Tuning a minibinder against the ATP synthase epsilon chain

The target was the epsilon chain of ATP synthase, and the starting design was a helical minibinder of 68 residues.

Target sequence: MAMTYHLDVVSAEQQMFSGLVEKIQVTGSEGELGIYPGHAPLLTAIKPGMIRIVKQHGHEEFIYLSGGILEVQPGNVTVLADTAIRGQDLDEARAMEAKRKAEEHISSSHGDVDYAQASAELAKAIAQLRVIELTKKAM

Starting design: DKYIEWLKKYLAKKKPMYAKHMKEEGFPEEVVKEFEETDDPIEGRKLFIEAMKKYGPKLEKKKKKKNQ

Here is the predicted structure of the unmutated complex.
Amino acid sequence: MAMTYHLDVVSAEQQMFSGLVEKIQVTGSEGELGIYPGHAPLLTAIKPGMIRIVKQHGHEEFIYLSGGILEVQPGNVTVLADTAIRGQDLDEARAMEAKRKAEEHISSSHGDVDYAQASAELAKAIAQLRVIELTKKAM
Amino acid sequence: DKYIEWLKKYLAKKKPMYAKHMKEEGFPEEVVKEFEETDDPIEGRKLFIEAMKKYGPKLEKKKKKKNQ
């Protein structure tokens, strides 16, 4: 019998997930964080990436997060997301095109600011494509 | 409507804990004061997330070095 806790993944506009989960994995400020039942209280920033949600009975769900806050409390975990997009809602063709354009932008970039912007665009596209891939495998 | 009302109540309930966290972690006093003085829960949420993203990682690293 797997232990669970209540997870809310929310943005300013909508609730992306609410329910019992066995664990989550999310990109924290200093690396990947795994949150299991009984985890010590924690309040920390989230880097752009994904949240992997292992629901009650082991079924997985993946959500792209542009950033946010992870709040861990006894029996209840909340993710306050900047921008969140469920894996099934991501557009693979659009993400692949964004990746291609970012790669071209990097190749032709001029100056540190331009290069940094192009690199951020590429990282976002790669993260979204990874979420899409994992969502397909979990289906 | 229902979700927004829930979110506002949640943020208002959590505001003292968020402010306490910022003070204990050593966030700049002007940043904490701006957050505390912002009554709109949605605007407060934005301020808190931005502050955590800007200052949180640096302050977490500083604590770990001191504790080593």
């Amino acid at each position: 019998m797997a232990m669970t806790y209540h997870l809310d993944v929310v943005s300013a506009e909508q609730q992306m997930f609410s329910g019992l989960v066995e664990k989550i994995q999310v990109t924290g400020s200093e690396g990947e964080l795994g949150i299991y039942p009984g985890h010590a209280p924690l309040l920390t920033a989230i880097k752009p990436g994904m949240i992997r949600i292992v629901k009650q009975h082991g079924h997985e769900e993946f959500i792209y997060l542009s950033g946010g806050i992870l709040e861990v409390q006894p029996g209840n975990v909340t993710v306050l997301a900047d921008t969140a997009i469920r894996g099934q809602d991501l557009d693979e063709a659009r993400a692949m095109e964004a990746k291609r354009k970012a790669e071209e932008h990097i190749s032709s970039s001029h100056g540190d600011v331009d290069y940094a912007q192009a690199s951020a665009e590429l990282a976002k596209a790669i993260a979204q494509l990874r979420v899409i891939e994992l969502t397909k495998k979990a289906m | 409507d229902k979700y927004i009302e829930w979110l506002k109540k949640y943020l208002a309930k959590k505001k003292p804990m968020y402010a306490k966290h910022m003070k204990e972690e050593g966030f700049p006093e002007e940043v904490v004061k701006e957050f505390e003085e912002t009554d709109d829960p949605i605007e407060g949420r934005k301020l808190f997330i931005e502050a955590m993203k800007k200052y949180g990682p640096k302050l977490e690293k500083k604590k770990k070095k001191k504790n080593q």

The structures and binding changes described here all came from computation, with nothing measured in the lab.

The design lay across the target's strands on its first and third helices. On helix 1, Tyr3 rested on target Val10 and residues 13 to 15, hydrogen bonding to the backbone at Ser11 and Gln14. Binder Tyr10, Lys14 and Tyr18 converged on target Glu71. On helix 3, Phe48 and Met52 covered target Leu43 and Ile69, while binder Glu60 and Lys64 lay near target Glu30. Each variant was made from the best design so far, the baseline, and compared with it.

1. Scoring of Y3F, Y18V, H21N and K53L placed the variant far below the baseline in predicted binding. No reliable pose emerged. The mutations removed the hydroxyl of binder Tyr3, the hydrogen bond from Tyr18 to target Glu71, and the salt bridge from Lys53 to target Asp82. Any of these losses could have contributed.

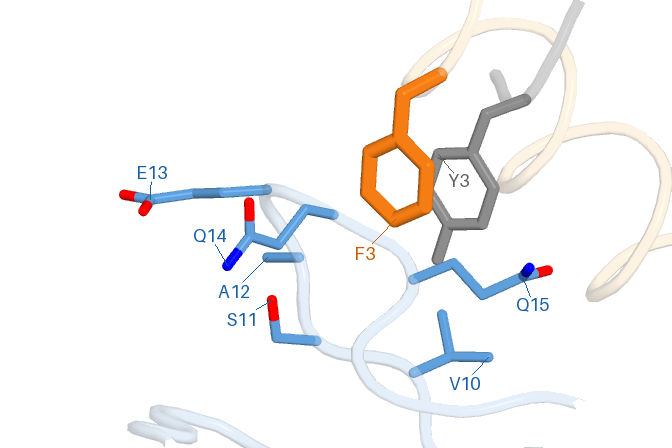
Y3F beside target residues Val10 to Gln15, with the old side chain gray, the new one orange and the target's residues blue. Each close-up shows one of several predicted models, with close polar atoms joined by dashes; the text counts only contacts that most of the models share.

2. Introducing Y3W, L7R, Y18M and R45Q was predicted to lower binding sharply. The pose shifted. Binder Trp3 covered the same residues as the tyrosine without its backbone hydrogen bonds, and Met18 kept hydrophobic contact but lost the bond to target Glu71. Binder Arg7 took over Arg45's bond to the target's Ala81 backbone, which evidently did not compensate.

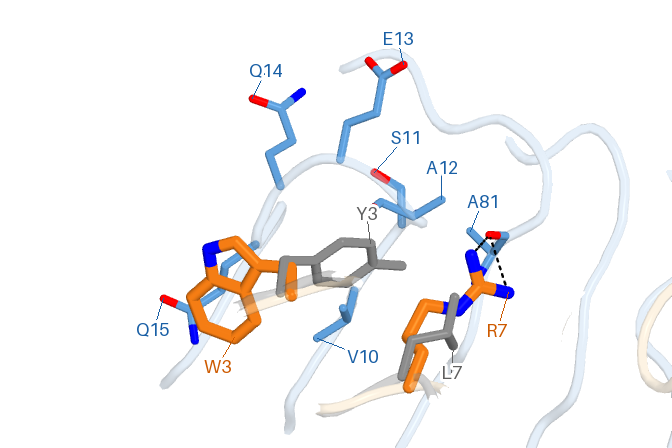
Y3W and L7R near target Val10 to Gln15 and Ala81, with the old binder overlaid on the new pose.

3. For Y3F, L7Q, K14E and R45K, the computed verdict was strongly detrimental. The binder could not be placed with confidence. K14E put an acid where lysine had paired with target Glu71, probably turning attraction into repulsion, and binder position 3 again lost its hydroxyl.

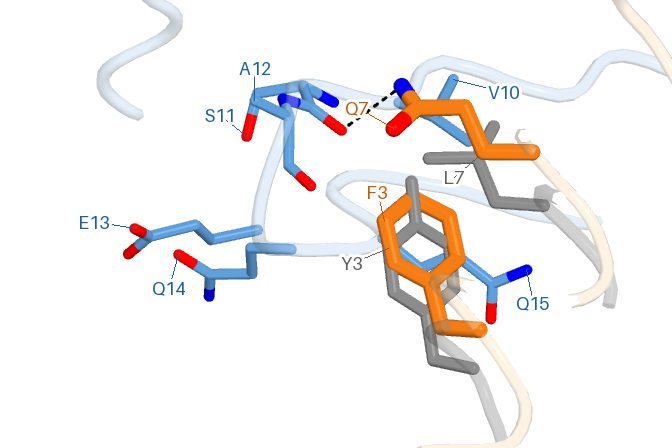
Y3F and L7Q with target residues Val10 to Gln15.

4. Scoring put Y3I, K14Y, F48Q and E60K far below the baseline in predicted binding. With no trustworthy pose, only the old contacts offered clues. The binder gave up its ring at position 3, its charge partner for target Glu71, and the phenylalanine covering target Leu43 and Ile69, a greasy patch unlikely to suit glutamine.

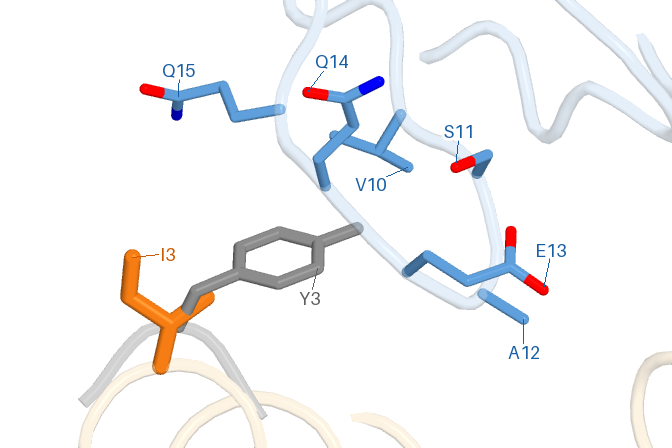
Y3I near target Val10 to Gln15, with the variant overlaid on the earlier design's pose.

5. Introducing K14R, D39E, R45M and E60Q was predicted to raise binding, and this variant became the baseline. Binder Arg14 kept the salt bridge to target Glu71 and also reached Gln73. Binder Met45 traded a backbone hydrogen bond for packing against target Ala12 and Leu80. Binder Gln60 retained the bonds to target Ser29 and Thr44 while removing a negative charge beside Glu30. Glu39, in a binder loop, made no lasting contact. The three interface changes all made chemical sense, but none was tested alone.

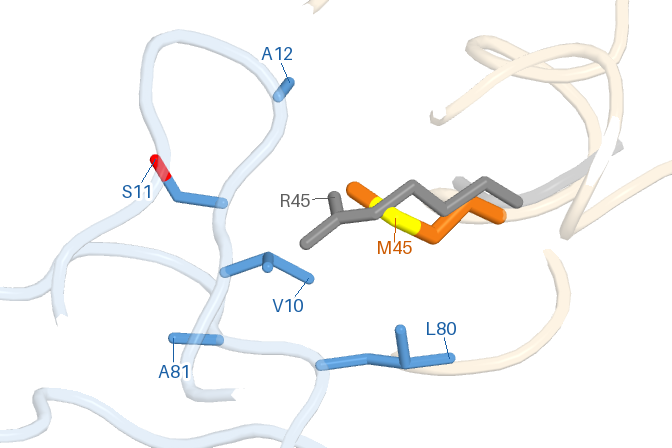
R45M with target Val10, Ser11, Ala12, Leu80 and Ala81.

6. The computed verdict on R14S, I42L, M45Y and Q60I was heavily detrimental. No dependable pose was found. Serine at binder position 14 could not replace arginine's charge or reach, and isoleucine at 60 had no polar group for target Ser29 and Thr44. Tyrosine may also have fitted poorly in Met45's place.

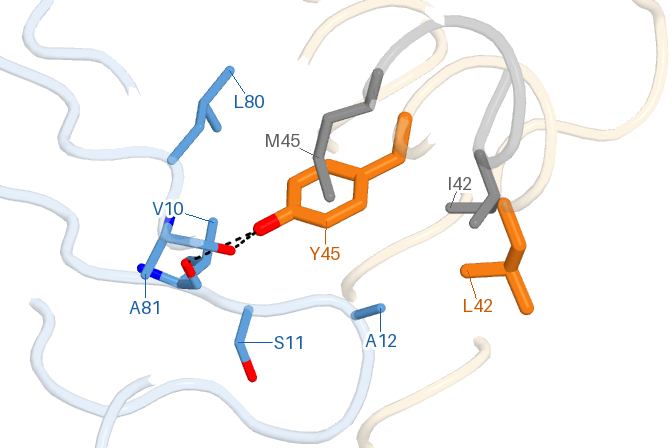
M45Y and I42L with target Val10, Ser11, Ala12, Leu80 and Ala81.

7. Scoring of Y10H, R14L, M52L and P57S left the variant well beneath the baseline, a large predicted loss. Its placement was uncertain. Binder Tyr10 had hydrogen bonded to target Glu71, Gln73 and Thr78, and Arg14 had engaged the first two. Changing both probably dismantled much of that network.

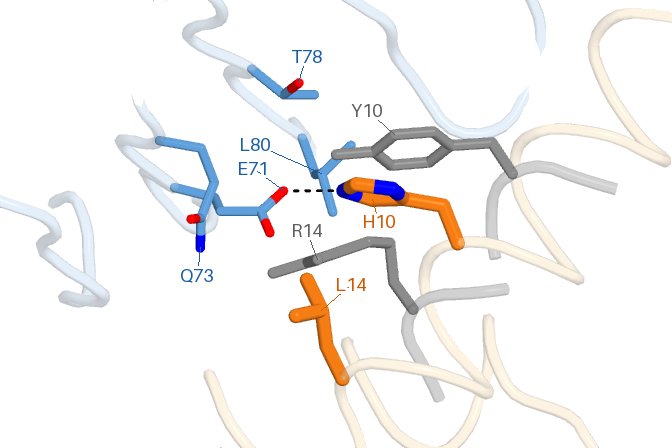
Y10H and R14L with target Glu71, Gln73, Thr78 and Leu80.

8. Introducing L7F, R14I, K61L and K64R was expected to weaken binding greatly. Again there was no convincing pose. Binder Leu7 and Lys64 had only grazed the target, and Lys61 had no stable contact. That made the loss of Arg14's salt bridge the clearest suspect, although the larger ring at position 7 may have contributed.

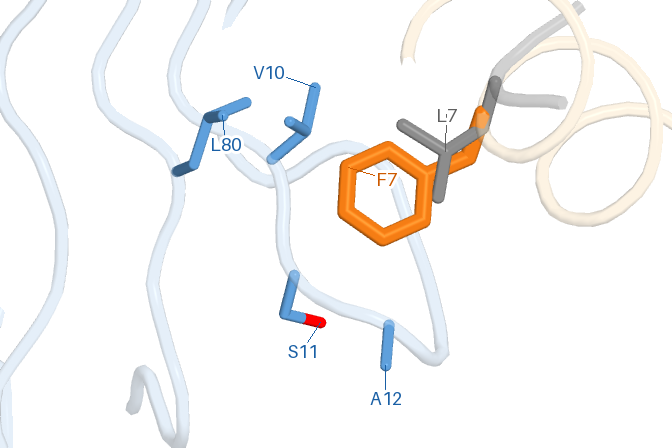
L7F with target Val10, Ser11, Ala12 and Leu80.

9. With L7Y, R14E, F48Y and I49Y, the predicted verdict was severely detrimental. The complex could not be modelled reliably. An acid again replaced the binder's partner for target Glu71. Binder Phe48 and Ile49 had both pressed against target Ile69, where two tyrosines may have added unwelcome bulk and polarity.

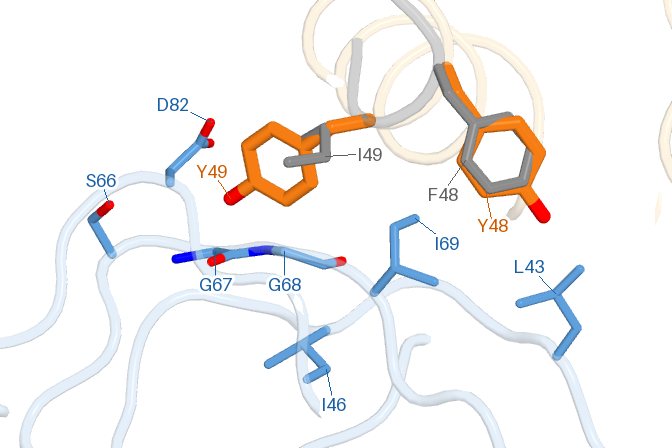
I49Y and F48Y near target Leu43, Ile46, Ser66 to Ile69 and Asp82, with the variant overlaid on the earlier design's pose.

10. Scoring placed I4M, Y10H, L11Y and Q60K below the baseline in predicted binding. The shorter binder His10 still bonded to target Glu71 but no longer to Gln73 or Thr78. Binder Tyr11 lost leucine's packing on target Leu80, and Met4 made no steady contact. Binder Lys60 gave up the bonds to target Ser29 and Thr44 without pairing with Glu30, so an opposite charge nearby did not guarantee a salt bridge.

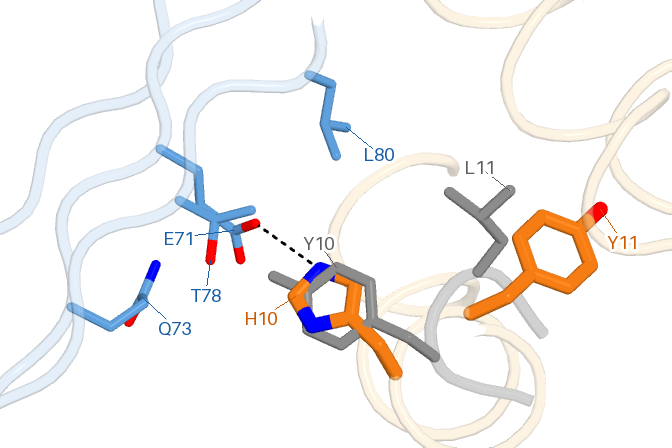
Y10H and L11Y with target Glu71, Gln73, Thr78 and Leu80.

11. Introducing L7M, F48I, Q60N and K64I was predicted to cut binding steeply. Binder Met7 gained packing on target Ser11, Ala12 and Leu80, but Tyr3 lost both backbone hydrogen bonds. Binder Ile48 only brushed the patch that phenylalanine had covered, Asn60 bonded to target Glu30 instead of Ser29 and Thr44, and Ile64 made no lasting contact. The new packing apparently counted for less than these losses.

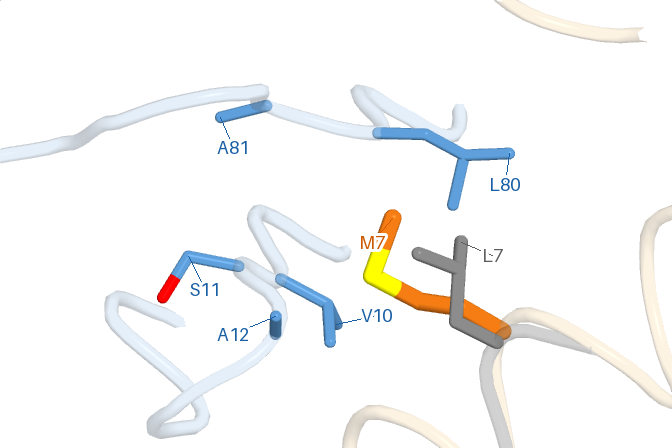
L7M near target Val10, Ser11, Ala12, Leu80 and Ala81, with the old binder overlaid on the new pose.

12. The computed verdict on L7V, F48E, I49K and K64Y was strongly detrimental. No credible pose resulted. Two charges replaced the binder's hydrophobic pair over target Ile69. Burying charged groups against a nonpolar surface is usually costly, which may explain the result.

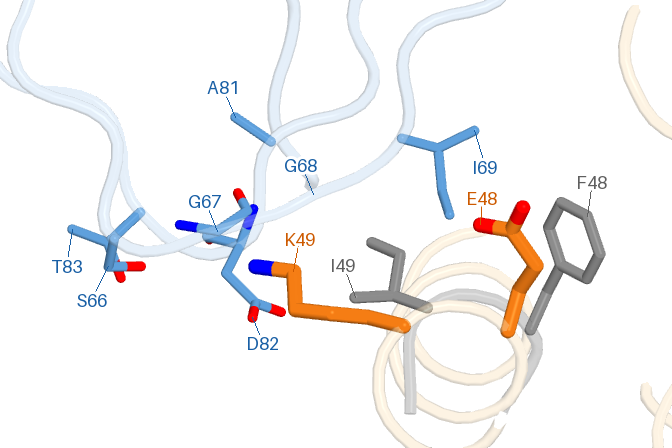
I49K and F48E near target Ser66 to Ile69 and Ala81 to Thr83, with the variant overlaid on the earlier design's pose.

13. Scoring of M17V, K62E and K64R placed the variant above the baseline in predicted binding, and it was carried forward. Binder Arg64 formed a salt bridge with target Glu30, which lysine had only skimmed in the baseline. Binder positions 17 and 62 had no steady contact before or after. The bridge was the likeliest benefit, though K64R had not rescued variant 8, which lacked Arg14.

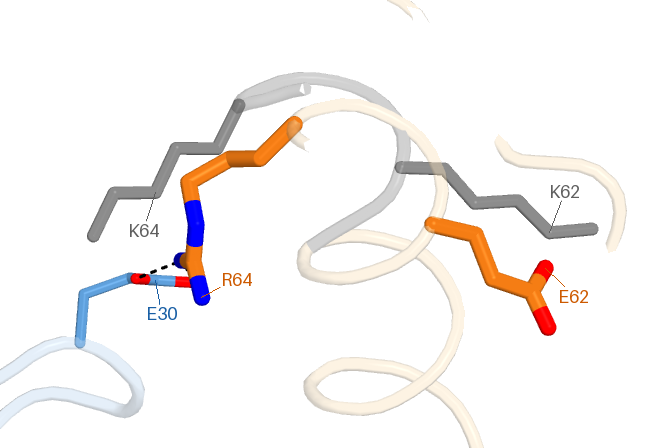
K64R and K62E with target Glu30.

14. Introducing E5D, H21F, T38A and K61R was predicted to strengthen binding, making this the new baseline. Binder Phe21 packed on target Leu43 as histidine had, offering a more hydrophobic ring. Binder Arg61 added a second salt bridge to target Glu30, where lysine had made no lasting contact. Either could explain the gain, while binder positions 5 and 38 stayed out of steady contact.

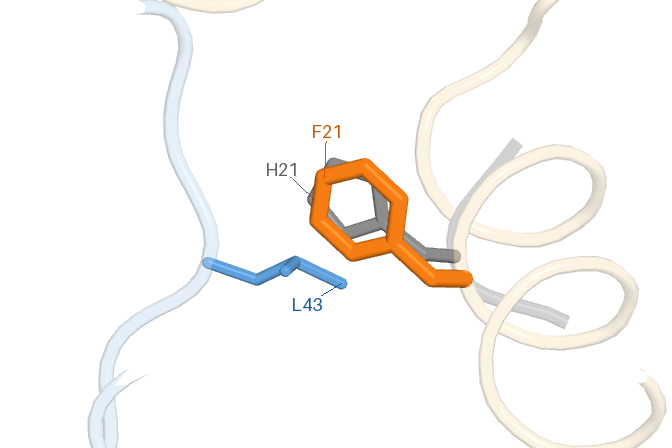
H21F with target Leu43.

15. For L7F, Y10L, F21V and K46R, the modelled verdict was very detrimental. Binder Phe7 packed on target Val10 to Ala12, Val21 still touched target Leu43, and Arg46 made no stable contact. Binder Leu10, however, had none of tyrosine's hydrogen bonds, and Arg14 also let go of target Gln73. Extra packing seemed a poor exchange for that polar network.

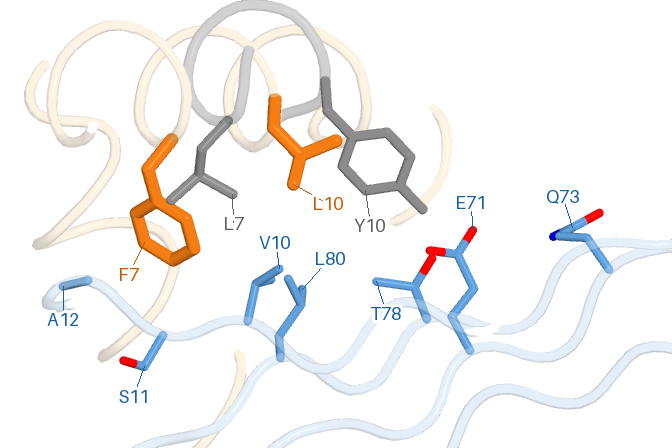
L7F and Y10L with target Val10 to Ala12, Glu71, Gln73, Thr78 and Leu80.

16. Scoring put L11I, F48I, E50R and M52E below the baseline in predicted binding. Binder Ile11 still packed on target Leu80. E50R removed a like charge near target Asp82, which binder Lys53 now bridged. But binder Ile48 lost steady contact, Ile49 slipped off target Ile69, and Glu52 brought an acid against that residue. Weaker hydrophobic coverage probably outweighed the improved charge pairing.

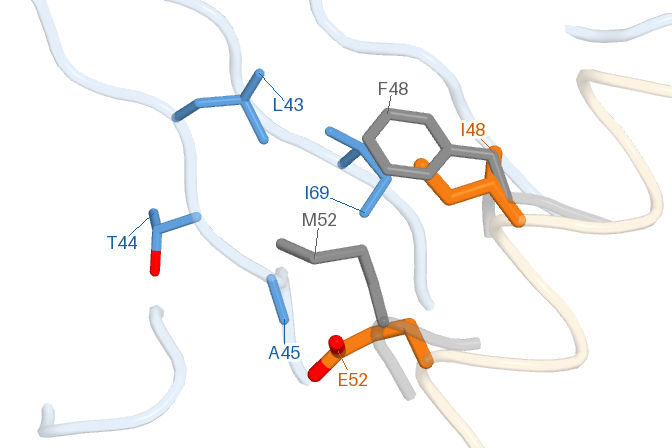
M52E and F48I with target Leu43, Thr44, Ala45 and Ile69.

The best design overall was variant 14, which also carried the mutations of variants 5 and 13. Its predicted binding was far better than the starting design's, and its interface was modelled with confidence.

Final design: DKYIDWLKKYLAKRKPVYAKFMKEEGFPEEVVKEFEEAEDPIEGMKLFIEAMKKYGPKLQREKRKKNQ

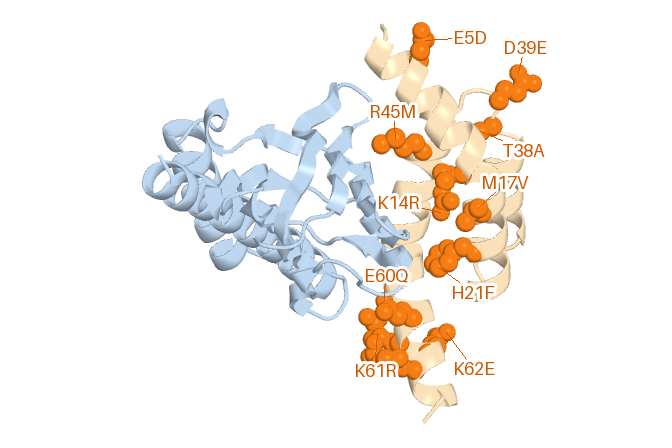
The whole final complex, with the target pale blue, the binder pale orange and the side chains that differ from the start as orange spheres.

Since mutations always came in groups, the preferences at single positions remain inferences. On helix 1, the predictions favored tyrosine at binder position 3, packing and hydrogen bonding along target residues 10 to 15. They also favored Tyr10, Arg14 and Tyr18 around target Glu71, with the first two reaching Gln73. Every variant without a positive charge at binder position 14 fared far worse, as did every variant that replaced Tyr3 or Leu7.

In the middle, the predictions favored hydrophobic side chains: binder Leu11 and Met45 on target Leu80, Phe21 and Phe48 on target Leu43, and Phe48, Ile49 and Met52 on target Ile69. No replacement for Phe48 appeared in an improved design. Toward the end of helix 3, they favored a neutral glutamine at binder position 60 for target Ser29, and arginines at 61 and 64 for target Glu30. They argued against acids facing target Glu71, charges over the hydrophobic patch, and giving up the tyrosines' hydrogen bonds for packing alone.